Designing an antibody Fv against HypA

The starting design was an antibody Fv whose heavy chain (HC) and light chain (LC) sat together on a largely helical patch of HypA, a hydrogenase maturation nickel metallochaperone from a Rhodospirillaceae bacterium. Every structure and binding change described here was computed, not measured.

Target sequence: MHEVSLCESILKILEKKAQEDGFSQVVKVQLTVGEYSGACQESMAFCFPMVAKGTLAEGAELEFQSVEGTDLRVSKLEVG

Starting design, numbered sequentially along each chain: VH: EVQLVESGGGLVQPKGSLKLSCAASGFTFSNNWMNWVRQAPGKGLEWVARISTKSQNYVTYYADSVKDRFTISRDDSQSMLYLQMNNLKTEDTAMYYCVRSLFDYWGQGTSVTVSS VL: DIQMTQSPASLSASVGETVTITCRASGNVDKFLAWFQQKQGKSPQLLVYNANKLEDGVPSRFSGSGSGTQYSLKINSLQPEDFGSYYCQHLAPTSVTFGGGTKLEIK

Computed backbone of the complex, before any changes:
């Protein structure tokens, strides 16, 4: 599933930022998702908890900000 | 610790109704999809229904065997999951489990018997 | 919907043996496959998630493997507390499917 790979990539970004910034838990992740990005928000919302289990992002809230265009990025992060 | 406590089971006649409740604690309930799973006496596990979160507009999904008779709902402010069961049939007789999104935590179950 | 065919339906084994239970999916499950143990009179307990990840607190003698449509649960050095029923599960956005179960009995 395409969304599984996207969620794994997001997790790698979060892990890298955790190493750089010295946090150990992610509470909330906001994604900016373009209407034409190819990402299905429902599938990502389903997949992310499964991919995040056992990681620093376990239990984190995944929130979407819809925009026009093809953008797909992590736009905000809350850590604990 | 994560806890899921079901209640509301009992004996009910065919075509009757029953509402099950599940009180959740020990985790952020509002971030979790929630499920009901049932098990008829001596039988295997059967998924019944699931409900998504606020960010997914509380979308619901049902097994074909219960569609249009059962309604799953939730109250995030009280950390409660519900299952409204209408037009009950004898084949709905089962132990009903409240289950967290990743099936990592299950309640102890509440027993429903549909019998005349 | 994906159907899960679990085999064997029942299995007898002695303490210390190694047993394998298999689950075949009617389509690709993308590693969203889990294994559960249910002891008589108890709620099911998660053993393995995402095909091969061991749930915290589960003994390392349990392991999951597989990909695509074929998956297995292996129990090394069977212990008396391992008897009971085992279920595989596929978790998808719109539905959840359990295998028919395997009853593991101690000889």
């Amino acid at each position: 599933m395409h969304e599984v790979s996207l969620c794994e990539s997001i997790l790698k970004i979060l892990e890298k930022k955790a190493q750089e910034d010295g946090f150990s838990q992610v509470v909330k992740v906001q994604l900016t998702v373009g209407e034409y990005s190819g990402a299905c928000q429902e599938s990502m919302a389903f997949c992310f908890p499964m991919v995040a289990k056992g990681t620093l992002a376990e239990g984190a809230e995944l929130e979407f900000q819809s925009v026009e265009g093809t953008d797909l990025r992590v736009s905000k992060l809350e850590v604990g | 610790e994560v806890q899921l406590v079901e209640s509301g089971g009992g004996l009910v006649q065919p075509k009757g109704s029953l509402k099950l409740s599940c009180a959740a604690s020990g985790f952020t309930f509002s971030n979790n999809w929630m499920n009901w799973v049932r098990q008829a006496p001596g039988k295997g596990l059967e998924w019944v229904a699931r409900i998504s979160t606020k960010s997914q507009n509380y979308v619901t999904y049902y097994a074909d065997s219960v569609k249009d008779r059962f309604t799953i709902s939730r109250d995030d402010s009280q950390s409660m999951l519900y299952l409204q069961m209408n037009n009950l049939k004898t084949e709905d007789t089962a132990m009903y489990y409240c289950v967290r999104s990743l099936f990592d935590y299950w309640g102890q179950g509440t027993s429903v018997t549909v019998s005349s | 919907d994906i159907q899960m065919t679990q085999s064997p339906a029942s299995l007898s084994a002695s303490v210390g043996e190694t047993v394998t239970i298999t689950c075949r999916a009617s389509g690709n499950v993308d590693k969203f496959l889990a294994w559960f143990q249910q002891k008589q009179g108890k709620s099911p307990q998660l053993l393995v998630y995402n095909a091969n990840k061991l749930e915290d607190g589960v003994p390392s003698r349990f392991s999951g493997s597989g990909s695509g449509t074929q998956y297995s649960l292996k129990i090394n050095s069977l212990q008396p507390e391992d008897f009971g029923s085992y279920y595989c599960q596929h978790l998808a956005p719109t539905s959840v499917t359990f295998g028919g179960g395997t009853k593991l009995e101690i000889k």

HC W33, HC R50, LC L91 and LC P93 surrounded target F46. LC F32 lay against target V4, C47 and M50, and HC L102 against target P49, M50 and K53. Target K53 also rested on LC Y49 and formed salt bridges with HC D104 and LC E55.

The first design, Y to D at LC position 49 with A to E at LC position 92, was predicted to bind far more loosely than the start. The tyrosine had lain against target K53, and the alanine had grazed target F46. No reliable pose emerged, so the new contacts were unknown. Losing the ring or bringing charge near a hydrophobic patch could each have been costly.

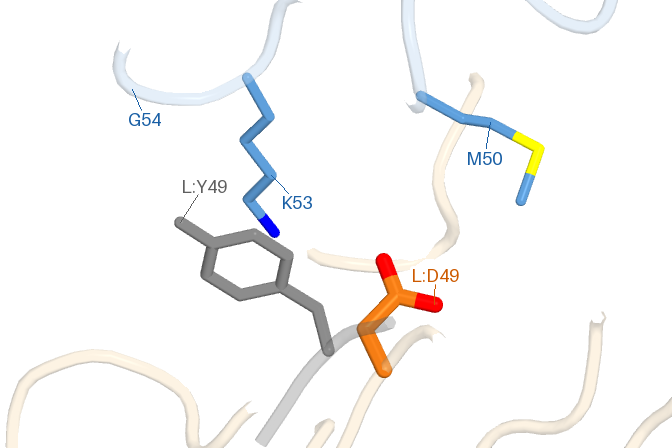
Y to D at LC position 49 near target M50, K53 and G54, with the old side chain gray, the new one orange and target residues blue. Throughout, dashed lines are the polar contacts of just the one model drawn; only those that persist from model to model count as bonds in the text.

Combining V to N at HC position 59 with K to I at LC position 31 was predicted to stabilize the complex. The asparagine brushed target E42, where valine had made no lasting contact. The lysine had only grazed target E8, whereas isoleucine settled against target V4, a natural nonpolar pairing. Either mutation could have been responsible, and both entered the running best.

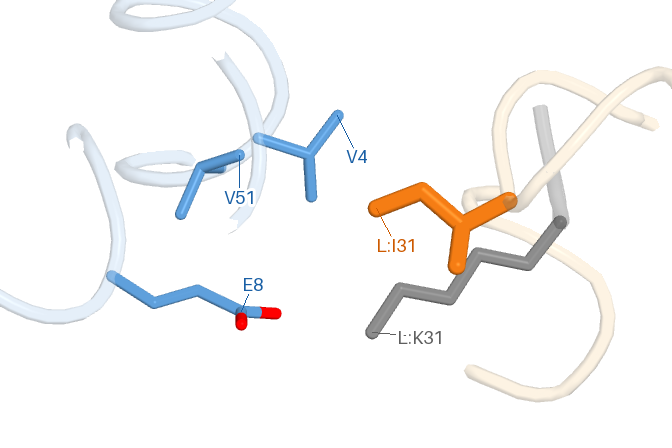
K to I at LC position 31, with target V4, E8 and V51.

L to Y at HC position 102 seemed to hurt predicted binding. Tyrosine kept target P49 and K53 but lost M50. Elsewhere, HC D104 came near the like-charged target E58, and HC Y61 lost a hydrogen bond to target E42, suggesting that the larger ring shifted the interface.

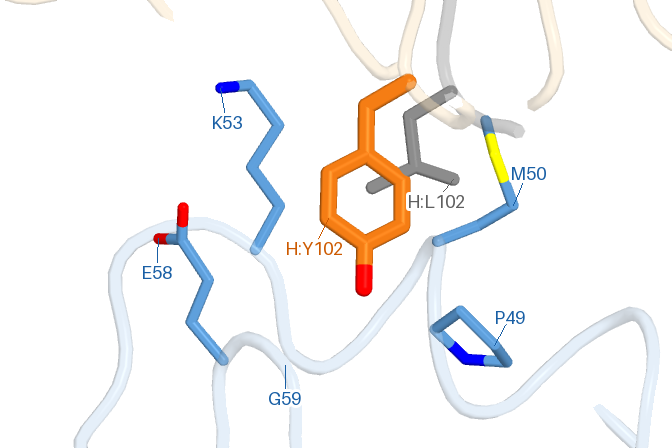
L to Y at HC position 102, with target P49, M50, K53 and E58.

Against the target, the design with N to T at HC position 59 was predicted to perform on par with the running best. Threonine gave up the faint contact with target E42, which apparently contributed little at this stage. Asparagine stayed.

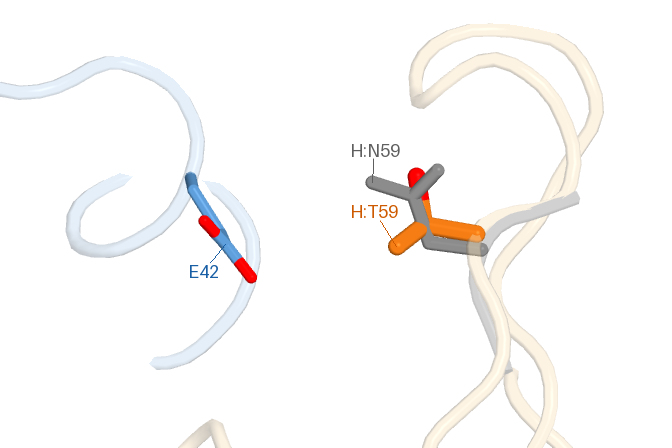
N to T at HC position 59, with target E42.

Carrying E to K at LC position 55, the binder was expected to bind far worse than the running best. Glutamate had formed a salt bridge with target K53. The variant could not be placed with confidence, but the charge reversal plausibly turned attraction into repulsion.

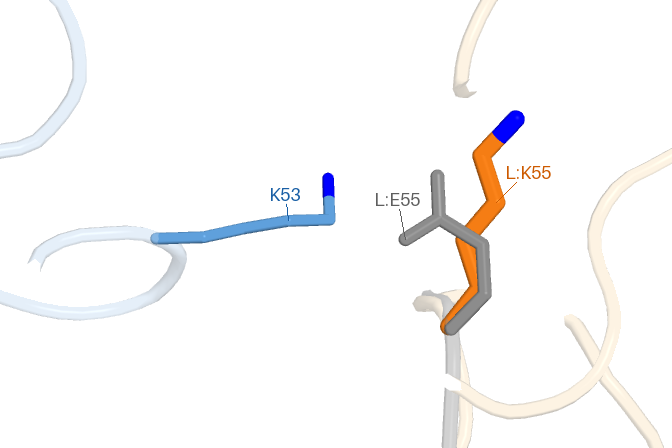
E to K at LC position 55, laid onto the earlier design's pose, with target K53.

R to V at HC position 50 came out of the calculation about level with the running best and was not kept. Arginine had leaned on target F46, while the shorter valine made no stable contact. That part of the enclosure around F46 appeared dispensable.

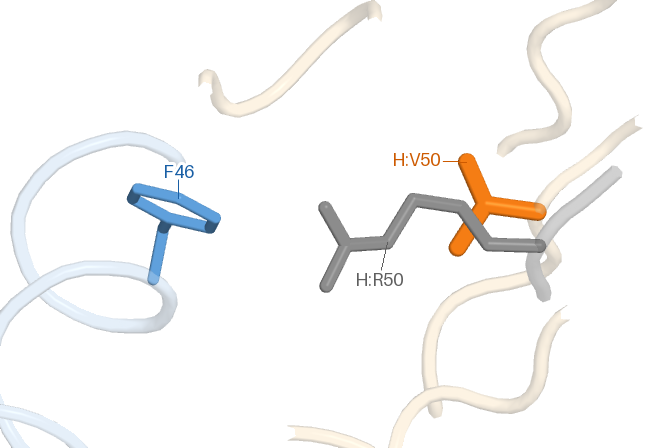
R to V at HC position 50, with target F46.

The computed outcome of P to I at LC position 93 was a more stable complex. Proline had met only target F46, whereas isoleucine also reached target E42 and S43. The branched side chain probably covered more of the helix while preserving the hydrophobic contact. This mutation joined the running best.

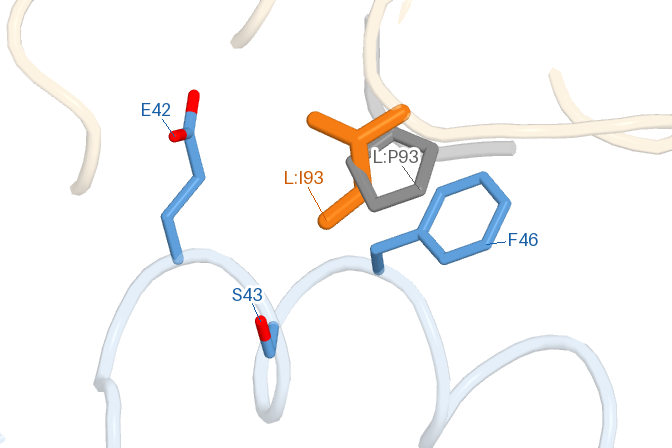
P to I at LC position 93, with target E42, S43 and F46.

W to L at HC position 33, together with I to L at LC position 31, appeared to weaken modelled binding. The HC leucine lost the contact that tryptophan's broad ring had made with target F46. LC I31, which by now only skimmed target V4, M50 and V51, gave way to a leucine that skimmed V4 alone. Either loss of nonpolar contact could have explained the decline.

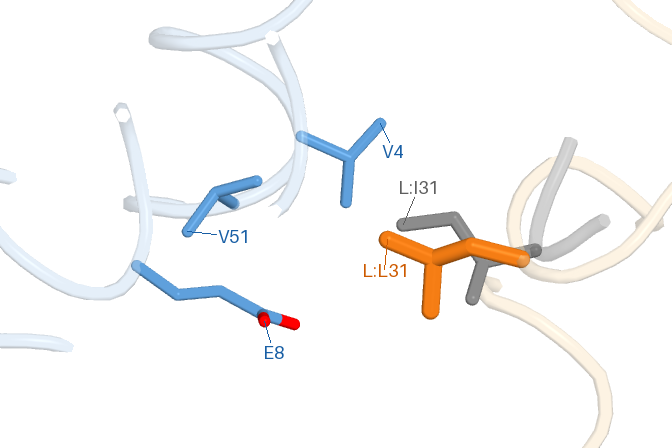
I to L at LC position 31, with target V4, E8 and V51.

The design with D to Y at LC position 30 was predicted to perform as well as the running best. A hydrogen bond to the backbone of target M1 was replaced by ring packing against that residue. The trade seemed even, and aspartate remained.

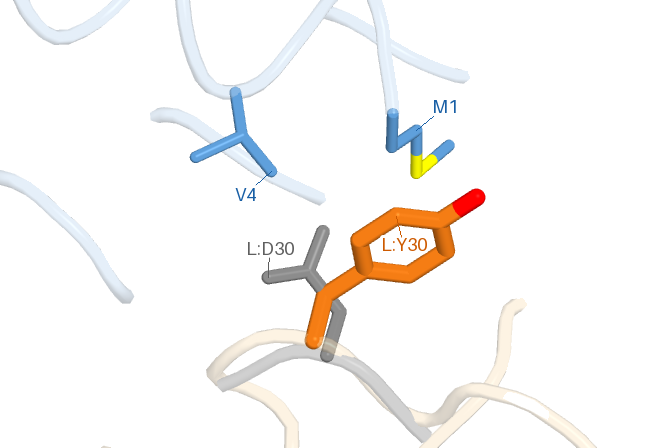
D to Y at LC position 30, with target M1 and V4.

With S to K at HC position 55, the binder was expected to bind like the running best. Serine had grazed target L62, and lysine formed a salt bridge with target E61. Such pairs can gain little when water competes for the charges, which may have applied here. Serine was retained.

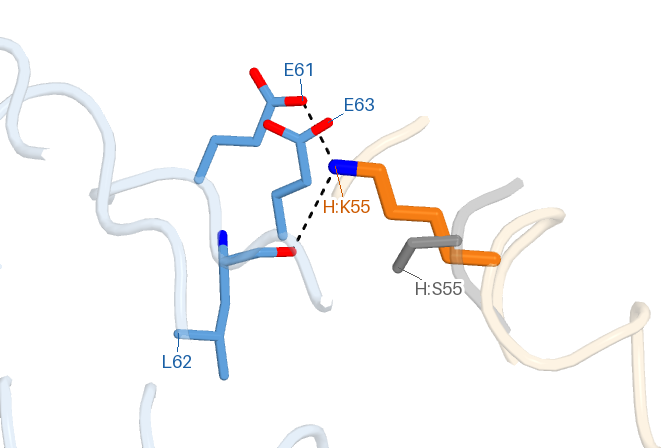
S to K at HC position 55, with target E61, L62 and E63.

I to V at LC position 31 plus Y to W at LC position 49 gave a binder computed to be looser than the running best. Valine lost isoleucine's light contacts with target V4, M50 and V51. Tryptophan still lay against target K53, but LC N50 lost its hydrogen bond to the backbone of target M50. The effects of shorter reach and added bulk could not be separated.

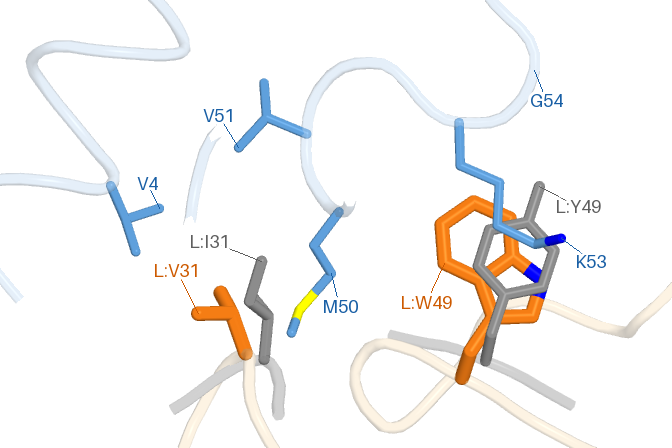
Y to W at LC position 49 and I to V at LC position 31, with target V4, M50, V51 and K53.

L to I at LC position 91 left the predicted stability of the complex unchanged. In the running best, leucine contacted target F46, while isoleucine contacted both F46 and M50. The site seemed to accept either branching pattern, and leucine stayed.

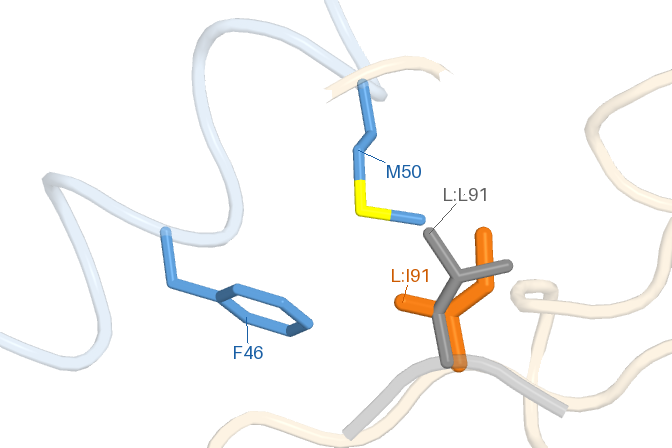
L to I at LC position 91, with target F46 and M50.

S to L at HC position 101 seemed to help predicted binding. The small, polar serine had made no lasting contact, whereas leucine reached target F46. It probably buried more of that ring without sacrificing an existing interaction. The mutation was carried into the running best.

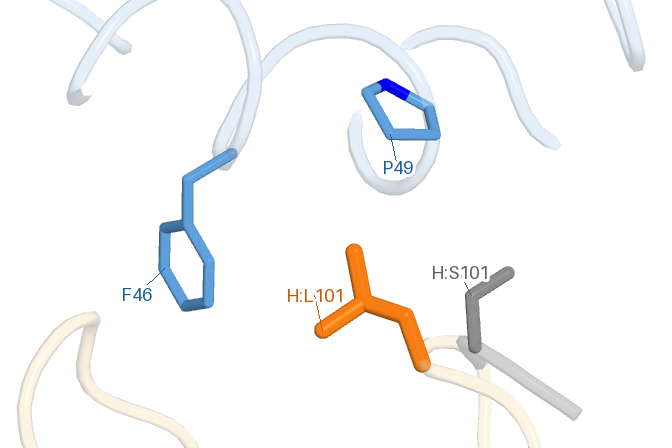
S to L at HC position 101, with target F46 and P49.

Against the target, the design with N to K at HC position 31 was modelled as matching the running best. Lysine kept asparagine's contact with target E61 and added a salt bridge. HC Q56 also gained a hydrogen bond to the backbone of target E42, and LC D30 met target V4. The added contacts did not explain the flat result, and the mutation was dropped.

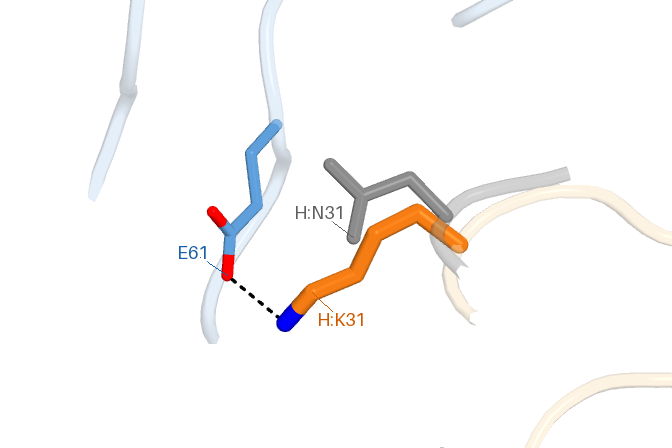
N to K at HC position 31, with target E61.

Carrying T to S at HC position 53 and Y to F at LC position 49, the binder was predicted to bind like the running best. Neither threonine nor serine steadily engaged the target, and phenylalanine preserved the ring contact with target K53. Neither mutation was kept.

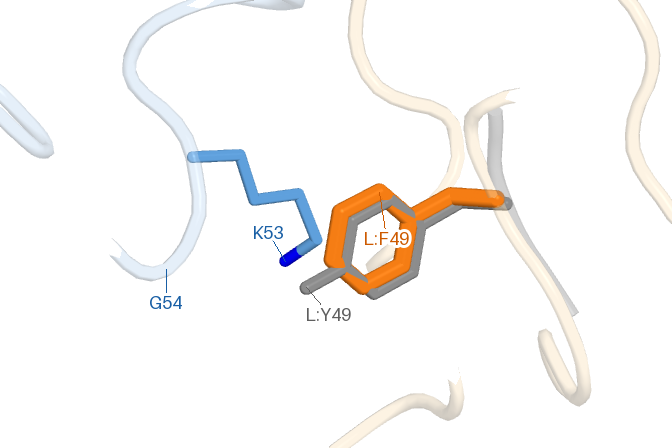
Y to F at LC position 49, with target K53 and G54.

F to L at LC position 32 with L to P at LC position 91 was computed to be about as tight as the running best. Phenylalanine had spanned target V4, F46, C47, M50 and V51, while its replacement met M1, V4 and M50. At LC position 91, proline kept target M50 but lost F46. HC R50 gained contact with target F46, and HC N31 lost target E61. The new contacts may have offset the losses, and the running best stood.

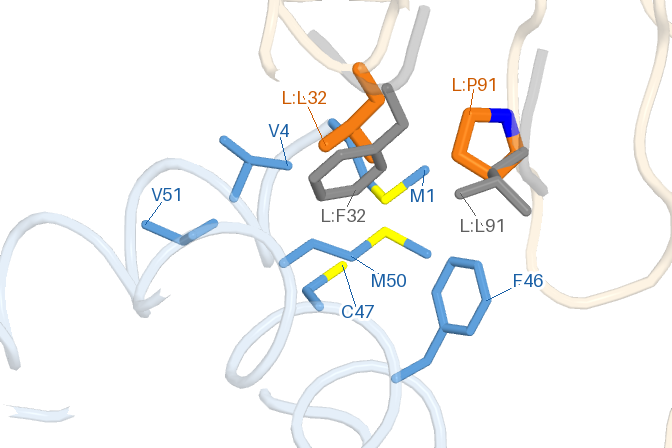
F to L at LC position 32 and L to P at LC position 91, with target M1, V4, F46 and M50.

On its own, Y to F at LC position 49 left the modelled complex about as stable as before. The ring still rested on target K53, and HC Q56 gained a hydrogen bond to the backbone of target E42. The hydroxyl therefore seemed unnecessary, though tyrosine was retained.

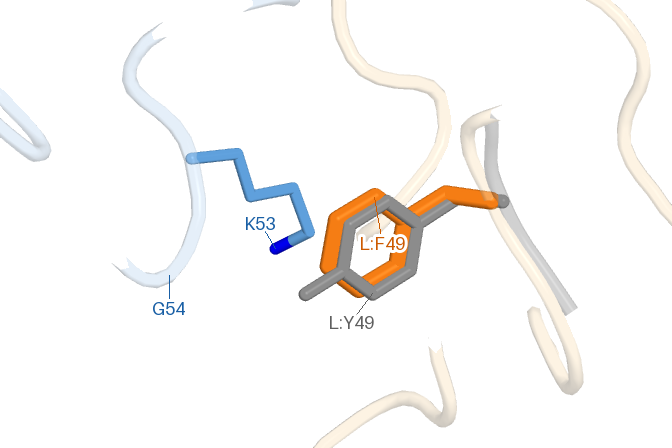
Y to F at LC position 49, beside target K53 and G54.

The best design overall carried V to N at HC position 59, S to L at HC position 101, K to I at LC position 31 and P to I at LC position 93. It was predicted to bind far better than the start, with a confidently modelled interface in which HC N59 and HC Y61 both hydrogen bonded to target E42.

Final design: VH: EVQLVESGGGLVQPKGSLKLSCAASGFTFSNNWMNWVRQAPGKGLEWVARISTKSQNYNTYYADSVKDRFTISRDDSQSMLYLQMNNLKTEDTAMYYCVRLLFDYWGQGTSVTVSS VL: DIQMTQSPASLSASVGETVTITCRASGNVDIFLAWFQQKQGKSPQLLVYNANKLEDGVPSRFSGSGSGTQYSLKINSLQPEDFGSYYCQHLAITSVTFGGGTKLEIK

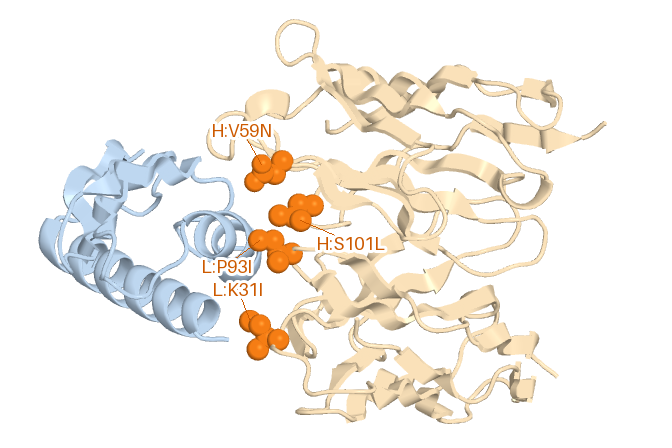
The whole final complex, with the target pale blue, the binder pale orange and side chains that differ from the start as orange spheres.

The predictions favored a binder that covered the hydrophobic patch around target F46 and M50. Leucine at HC position 101 and isoleucine at LC position 93 had the clearest support, since each helped alone, and leucine suited HC position 102 better than tyrosine. Tryptophan at HC position 33 and isoleucine at LC position 31, the latter facing target V4, were supported only by paired mutations. Around target K53, the favored arrangement was an acidic LC E55, accompanied by the unvaried HC D104, with tyrosine or phenylalanine at LC position 49.

LC positions 32 and 91 tolerated the nonpolar alternatives tried, and new salt bridges to target E61 brought no predicted gain. Above all, the predictions argued against a positive charge at LC position 55 and against acidic residues placed together at LC positions 49 and 92.